The target is hemerythrin from Arcobacteraceae.

Target sequence: MLINKELLPLVDMDFMNETHFEDVDLINELHQSIVTYEKDSSNENFEILKLQYKNWQNHTINHFKTEEDEMQKKGFFAYPFHKGEHDSNLYEIDTVWKNFEAKKDINELKNYIEKDLVDWLTNHILSMDTVTARFFKTGMSPCGMH

Starting binder sequence: HPTLADYIIEYFKAYYRNRFEHYKRKYGPEAKKKLEEEIRANRKELREVLKLIKDPKELKRVIKELREYVKKLQ

The predicted pose of the binder on its target:
Amino acid sequence: MLINKELLPLVDMDFMNETHFEDVDLINELHQSIVTYEKDSSNENFEILKLQYKNWQNHTINHFKTEEDEMQKKGFFAYPFHKGEHDSNLYEIDTVWKNFEAKKDINELKNYIEKDLVDWLTNHILSMDTVTARFFKTGMSPCGMH
Amino acid sequence: HPTLADYIIEYFKAYYRNRFEHYKRKYGPEAKKKLEEEIRANRKELREVLKLIKDPKELKRVIKELREYVKKLQ
């Protein structure tokens, strides 16, 4: 199990925590597919890996869209910056798969998932999502009120 | 009880740290240059955020805090 959900940081909005847990479940399943393909690089295991990667990628797209819609609805002060971070991550997710599909370098994919993605997710939740969720919950005015 | 300025400082410090780490991974020693290019490219968007701060002392504090933070990133 790559990520322990019990150690995942919680934010002030339940819908965000729920989708973060779903992300972790999909990342853990994807990681198992990577380990399986590393041990046995059959066409069958490649297709399972591809399915798991695309499922996780699609879930992430929908996850970010839901947060972005709520940011726009609530008038979040940093919406374009938070969306930009999401867009950058989605671009990297897509690029990593295309490179793997072309090169079949499982070690490069494994390193991305085990290190780069885990670090990105943890930092994004602890920082940007934490502030954004607090804003959602309080309904703070953008006018600088205490 | 945090103010809007406090929220803006907290958010953008985290944002710039994350972007800097992204650029370090991709560009190594050029990371600070890439971050500064991004900050310049989205200056209009940042200005719209800063306009939300009505108190001039708070606005000055936010600008100072963010500039110093970016300067110190390694």

All structures and binding outcomes here come from computation, and none has been measured.

Variant 1 makes R17G in helix 1 and L46D in helix 2 of the starting binder, the initial baseline. The original residues only graze target S127 and F81, respectively. Predicted affinity decreases sharply, and the model cannot place the binder reliably. Glycine may destabilize its helix, and aspartate may be poorly accommodated beside an aromatic ring.

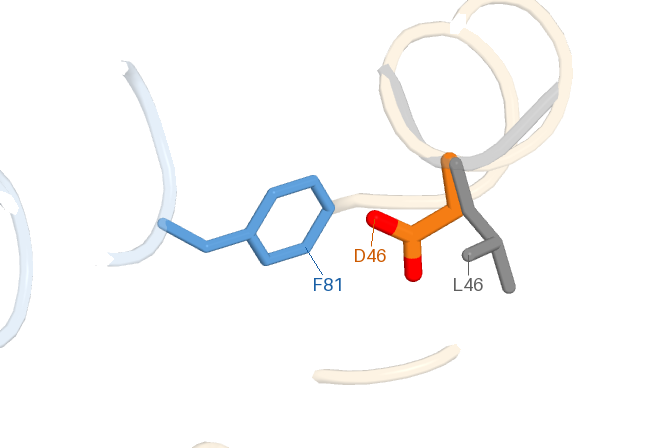
L46D overlaid on the earlier pose beside F81, with the old side chain gray, the new one orange and target residues blue. In every panel, a dashed line is a polar contact in that particular model; the text counts only contacts that most of the models share.

Variant 2 combines R25H, at a helix 1 arginine paired with target D116, and L52W, at a helix 2 leucine against target F77. It is predicted to weaken binding. H25 makes no lasting contact, while W52 touches target G75 and F77. The lost salt bridge or the added bulk could be responsible.

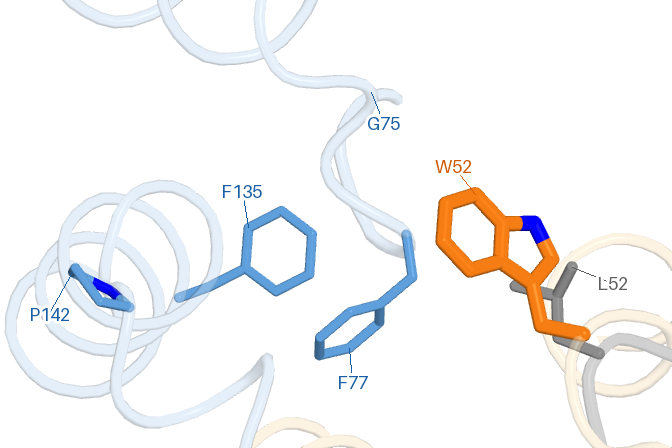
L52W with target G75, F77, F135 and P142.

Variant 3 introduces L4P and E10Q in helix 1, where L4 contacts target F77, and E10 touches V131 and forms a salt bridge with R134. Predicted affinity is essentially unchanged, and the baseline stays. P4 meets target M140 instead, and Q10 keeps only V131, suggesting that this salt bridge is dispensable.

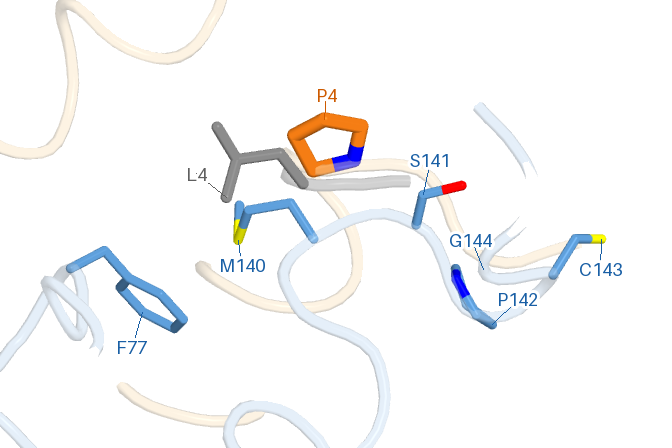
L4P with target F77, M140 and P142.

Variant 4 carries Y11F and I63M. In helix 1, Y11 sits among target F76, F77, A78, H82, M128 and V131 and hydrogen-bonds to the H82 backbone, while I63 in helix 3 makes no steady contact. The variant is expected to be a stronger binder and becomes the baseline. F11 loses the hydrogen bond but keeps these neighbors and adds F81. This largely nonpolar pocket may prefer a ring without a hydroxyl, although M63 could contribute indirectly.

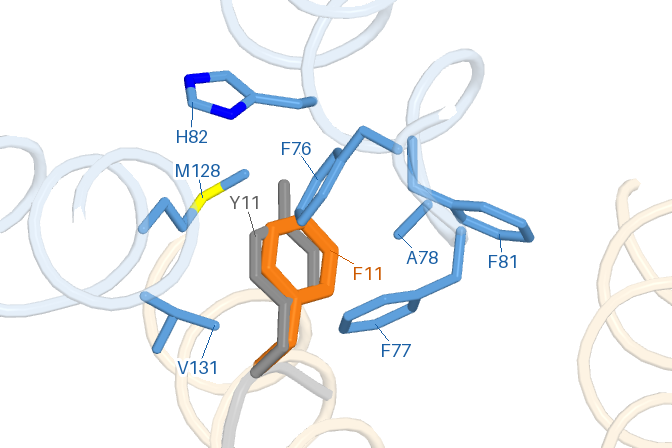
Y11F among target F76, F77, A78, F81, H82, M128 and V131.

Variant 5 makes Y7F and R25M in helix 1. Y7 lies against target F77, R134 and M140, while R25 here pairs with E92 and touches D116. Predicted affinity stays about level, so neither substitution is kept. F7 adds target F135 and T138, and M25 disengages. Either the hydroxyl and the arginine both matter little, or a gain offsets a loss.

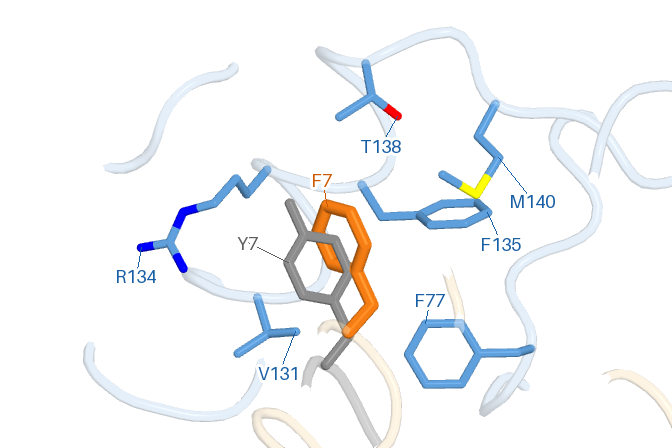
Y7F with target F77, R134, F135, T138 and M140.

Variant 6 pairs L4F, beside target F77, with N18Y, at a helix 1 site brushing target E85, N123, H124, S127 and M128. It is far less likely to bind, by the model. F4 extends to target P142 and M145, and Y18 hydrogen-bonds to E85 and W120. However, binder F12, R19 and R25 lose their links to target A78, S88 and E92, respectively, so the larger rings may displace useful neighbors.

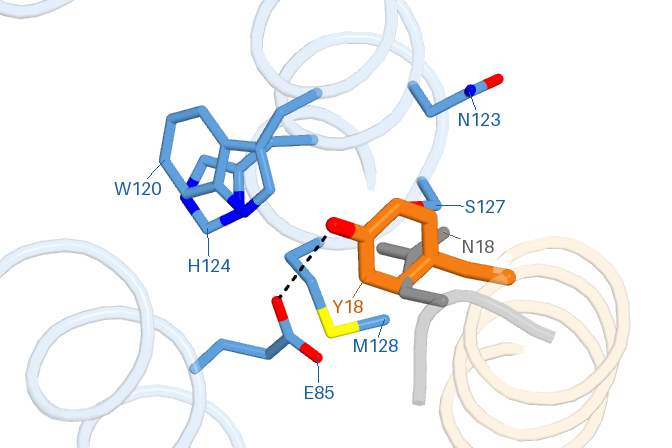
N18Y with target E85, W120 and N123.

Variant 7 introduces F12L and A14D in helix 1, where F12 rests on target A78 and F81, and A14 on S127. Predicted affinity is much lower. The binder shifts, L12 loses contact, and D14 meets target V131 and pairs with R134. The new salt bridge seemingly cannot offset the missing ring and the displacement, which also separates binder F11 from target H82.

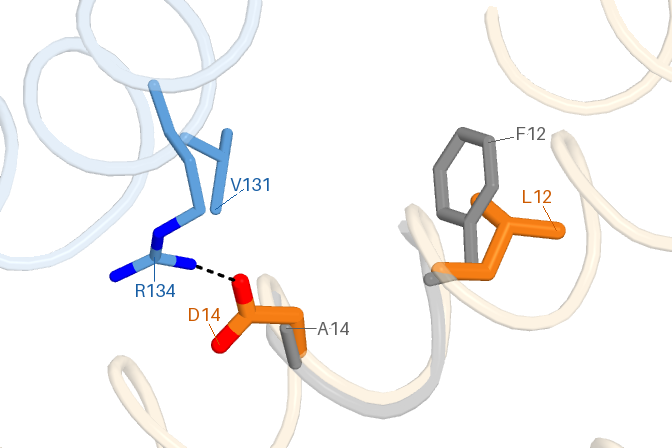
A14D and F12L with target V131 and R134, the old binder overlaid on the new pose.

Variant 8 carries F11I, in the pocket between target F77 and M128, and K26E, at a helix 1 site without steady contacts. It is expected to be a much weaker binder, and no dependable binding arrangement emerges. Smaller, branched isoleucine probably fills the pocket poorly, though the charge reversal may also count.

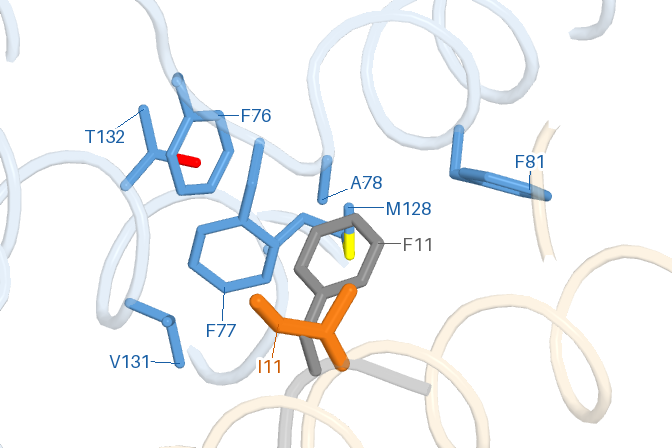
F11I with target F76, F77, A78, F81, M128 and V131.

Variant 9 combines F11L, in the same pocket, with Y15E, at a helix 1 tyrosine against target F81 and M128. Predicted affinity decreases steeply, and the binder's placement is again uncertain. Both substitutions remove rings from a hydrophobic surface, and the new glutamate may also be repelled by target E85.

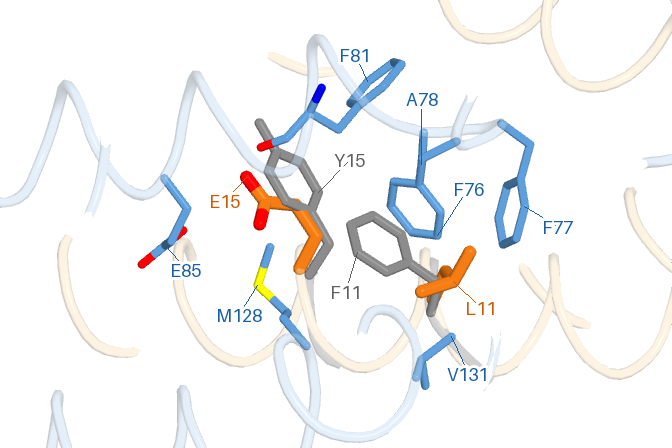
F11L and Y15E overlaid on the earlier pose, with target F77, F81, E85 and M128.

Variant 10 makes P2E in the N-terminal loop, where proline skims target M140, and K60E in helix 3, which has no steady contact there. The pair is predicted to strengthen binding and joins the baseline. E2 forms a salt bridge with target R134, binder H1 reaches target C143, and binder N18 regains a hydrogen bond to target S127. The new charge pair is a plausible cause, although E60, still out of contact, also makes the binder more negative.

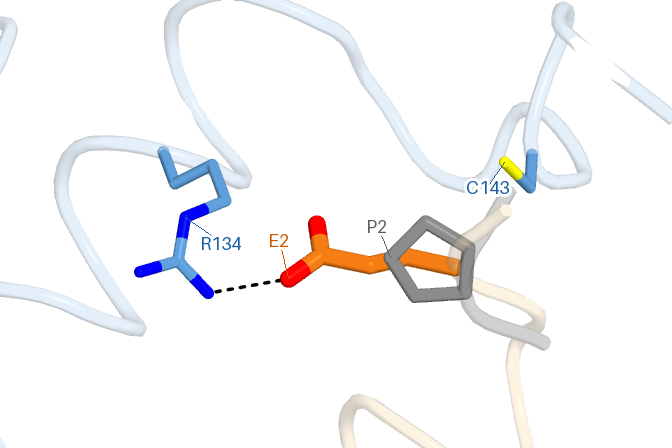
P2E with target R134 and C143.

Variant 11 introduces Y7L, I8A and E45H. In the baseline, Y7 contacts target F77, R134 and F135 and hydrogen-bonds to T138, I8 in helix 1 touches F77, and E45 in helix 2 touches F81. Predicted affinity is lower. L7 keeps F77 but trades its other partners for V131 and M140, A8 retains F77, and H45 adds P80. Binder F11 also loses target F77, so the smaller side chains may loosen packing around that ring.

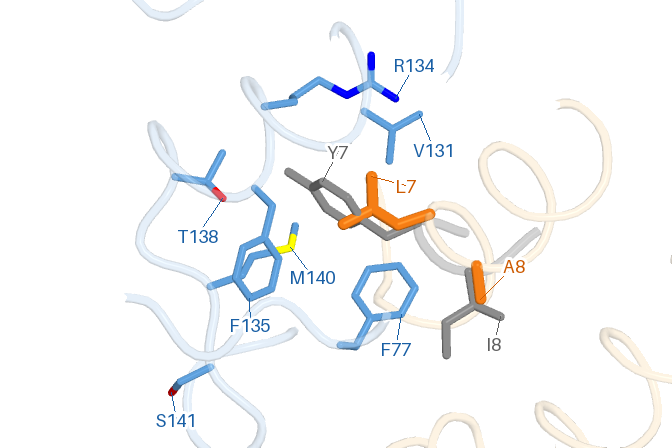
Y7L and I8A with target F77, V131, R134, F135, T138 and M140.

Variant 12 carries L46F and V49H in helix 2, where L46 is at the fringe of target F81 and V49 rests against F77. By the model, it is much less likely to bind. Both new rings touch F81, and H49 hydrogen-bonds to the F77 backbone, but the side-chain packing of binder positions 4 and 49 against F77 disappears. Crowding and added polarity may spoil this hydrophobic patch.

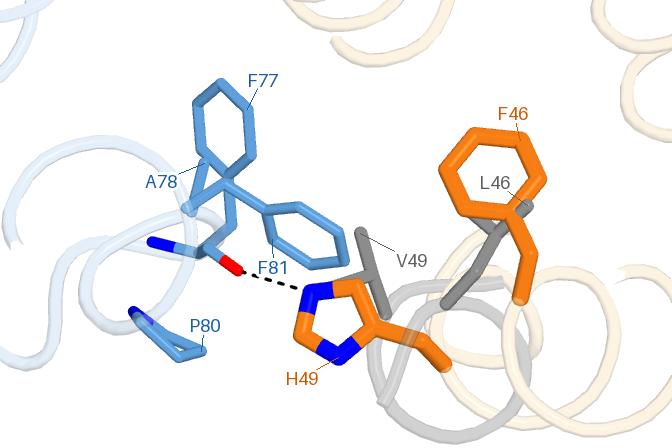
V49H and L46F with target F77, A78, P80 and F81.

Variant 13 pairs A14V, next to target S127, with L46P, at the edge of F81. Predicted affinity decreases. V14 meets V131, P46 touches F81, and the binder shifts, breaking the bridge from its E2 to target R134. Since A14D also accompanied a shift, position 14 may have little spare room, although proline could distort helix 2 as well.

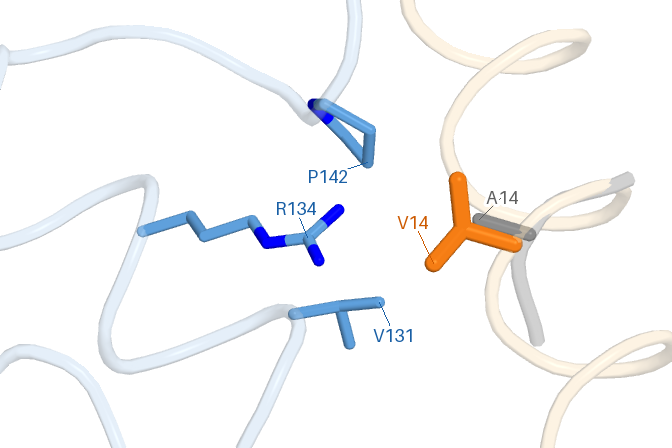
A14V with target V131, R134 and P142, the old binder overlaid on the new pose.

Variant 14 makes E10I and R25V, where E10 engages target V131 and R134, and R25 leans on D116. This is predicted to weaken binding greatly. I10 keeps only V131, and V25 disengages. Similar losses were tolerated with E10Q and R25M, so they hardly explain the result. The β-branched replacements may instead strain helix 1.

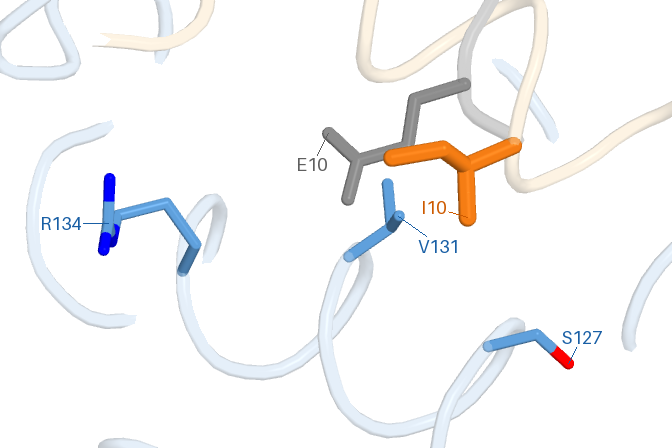
E10I with target S127, V131 and R134.

Variant 15 combines Y7W, N18M and E45V. Y7 sits against target F77, R134 and F135 and bonds to T138, N18 hydrogen-bonds to S127, and E45 touches F81. Predicted affinity is far lower. W7 adds V131, M18 contacts E85, N123 and M128, and V45 adds P80, but both hydrogen bonds go. Binder E2, F12 and R19 also lose partners. As with N18Y, bulk at position 18 may interfere, though no substitution is isolated.

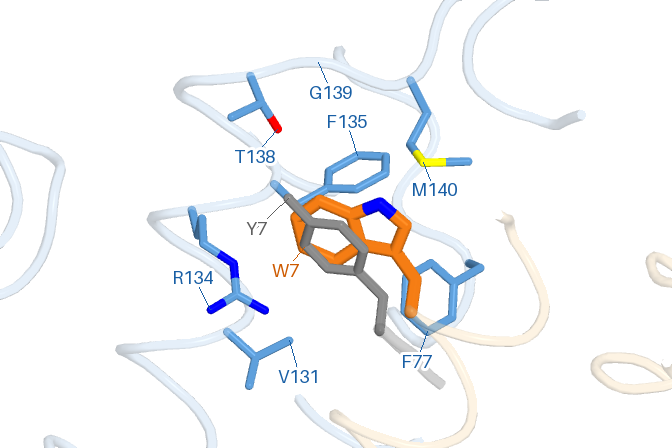
Y7W with target F77, V131, R134, F135 and T138.

Variant 16 introduces N18A, H22R and P56M. In helix 1, N18 bonds to target S127 and H22 grazes S88, while P56 in helix 3 has no steady contact. Predicted affinity increases, and all three are kept. R22 lies against target S88 and forms salt bridges with E85 and E92, A18 only brushes E85 and M128, and M56 stays out of contact. Arginine probably suits this acidic patch, and alanine may make room for it, but their contributions are not separated.

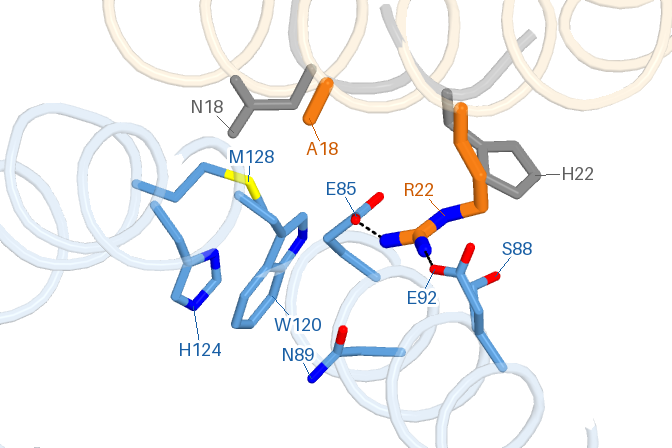
H22R and N18A with target E85, S88, E92 and M128.

Variant 16 is the best design overall, carrying P2E, Y11F, N18A, H22R, P56M, K60E and I63M. It is far more likely to bind than the starting design, by the model, and its interface is predicted with confidence.

Final binder sequence: HETLADYIIEFFKAYYRARFERYKRKYGPEAKKKLEEEIRANRKELREVLKLIKDMKELERVMKELREYVKKLQ

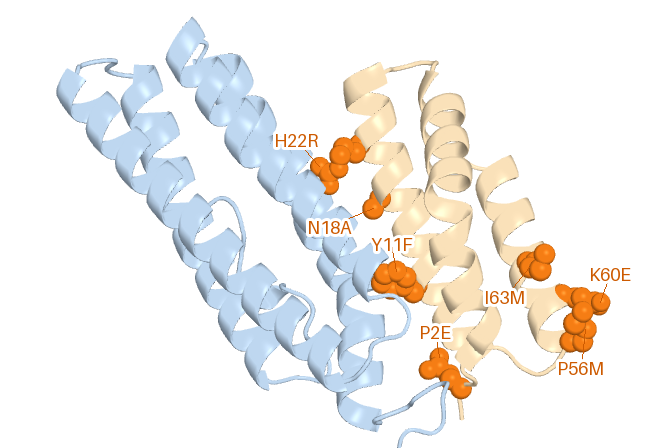
The final complex, with the target pale blue, the binder pale orange and side chains that differ from the start as orange spheres.

The predictions favor a binder that covers the hydrophobic surface around target F77, F81, M128 and V131. Phenylalanine at binder position 11 fills the central pocket, flanked by rings at 12 and 15 and tyrosine or phenylalanine at 7. Aliphatic residues at 4, 8, 49 and 52 surround target F77, and alanine suits 14 and 18. At the edges, the model favors complementary charges, with binder E2 and E10 facing target R134, and arginines at 19, 22 and 25 facing E85, E92 and D116, although the charges at 10 and 25 appear replaceable.

With the caution that substitutions were always made in combination, the predictions argue against aliphatic residues at 11, removing the neighboring rings, enlarging 4, 14, 18, 49 or 52, replacing L46, and putting glycine or β-branched residues at the helix 1 sites where they were tried. New contacts appear to offer little when they come at the cost of the existing fit.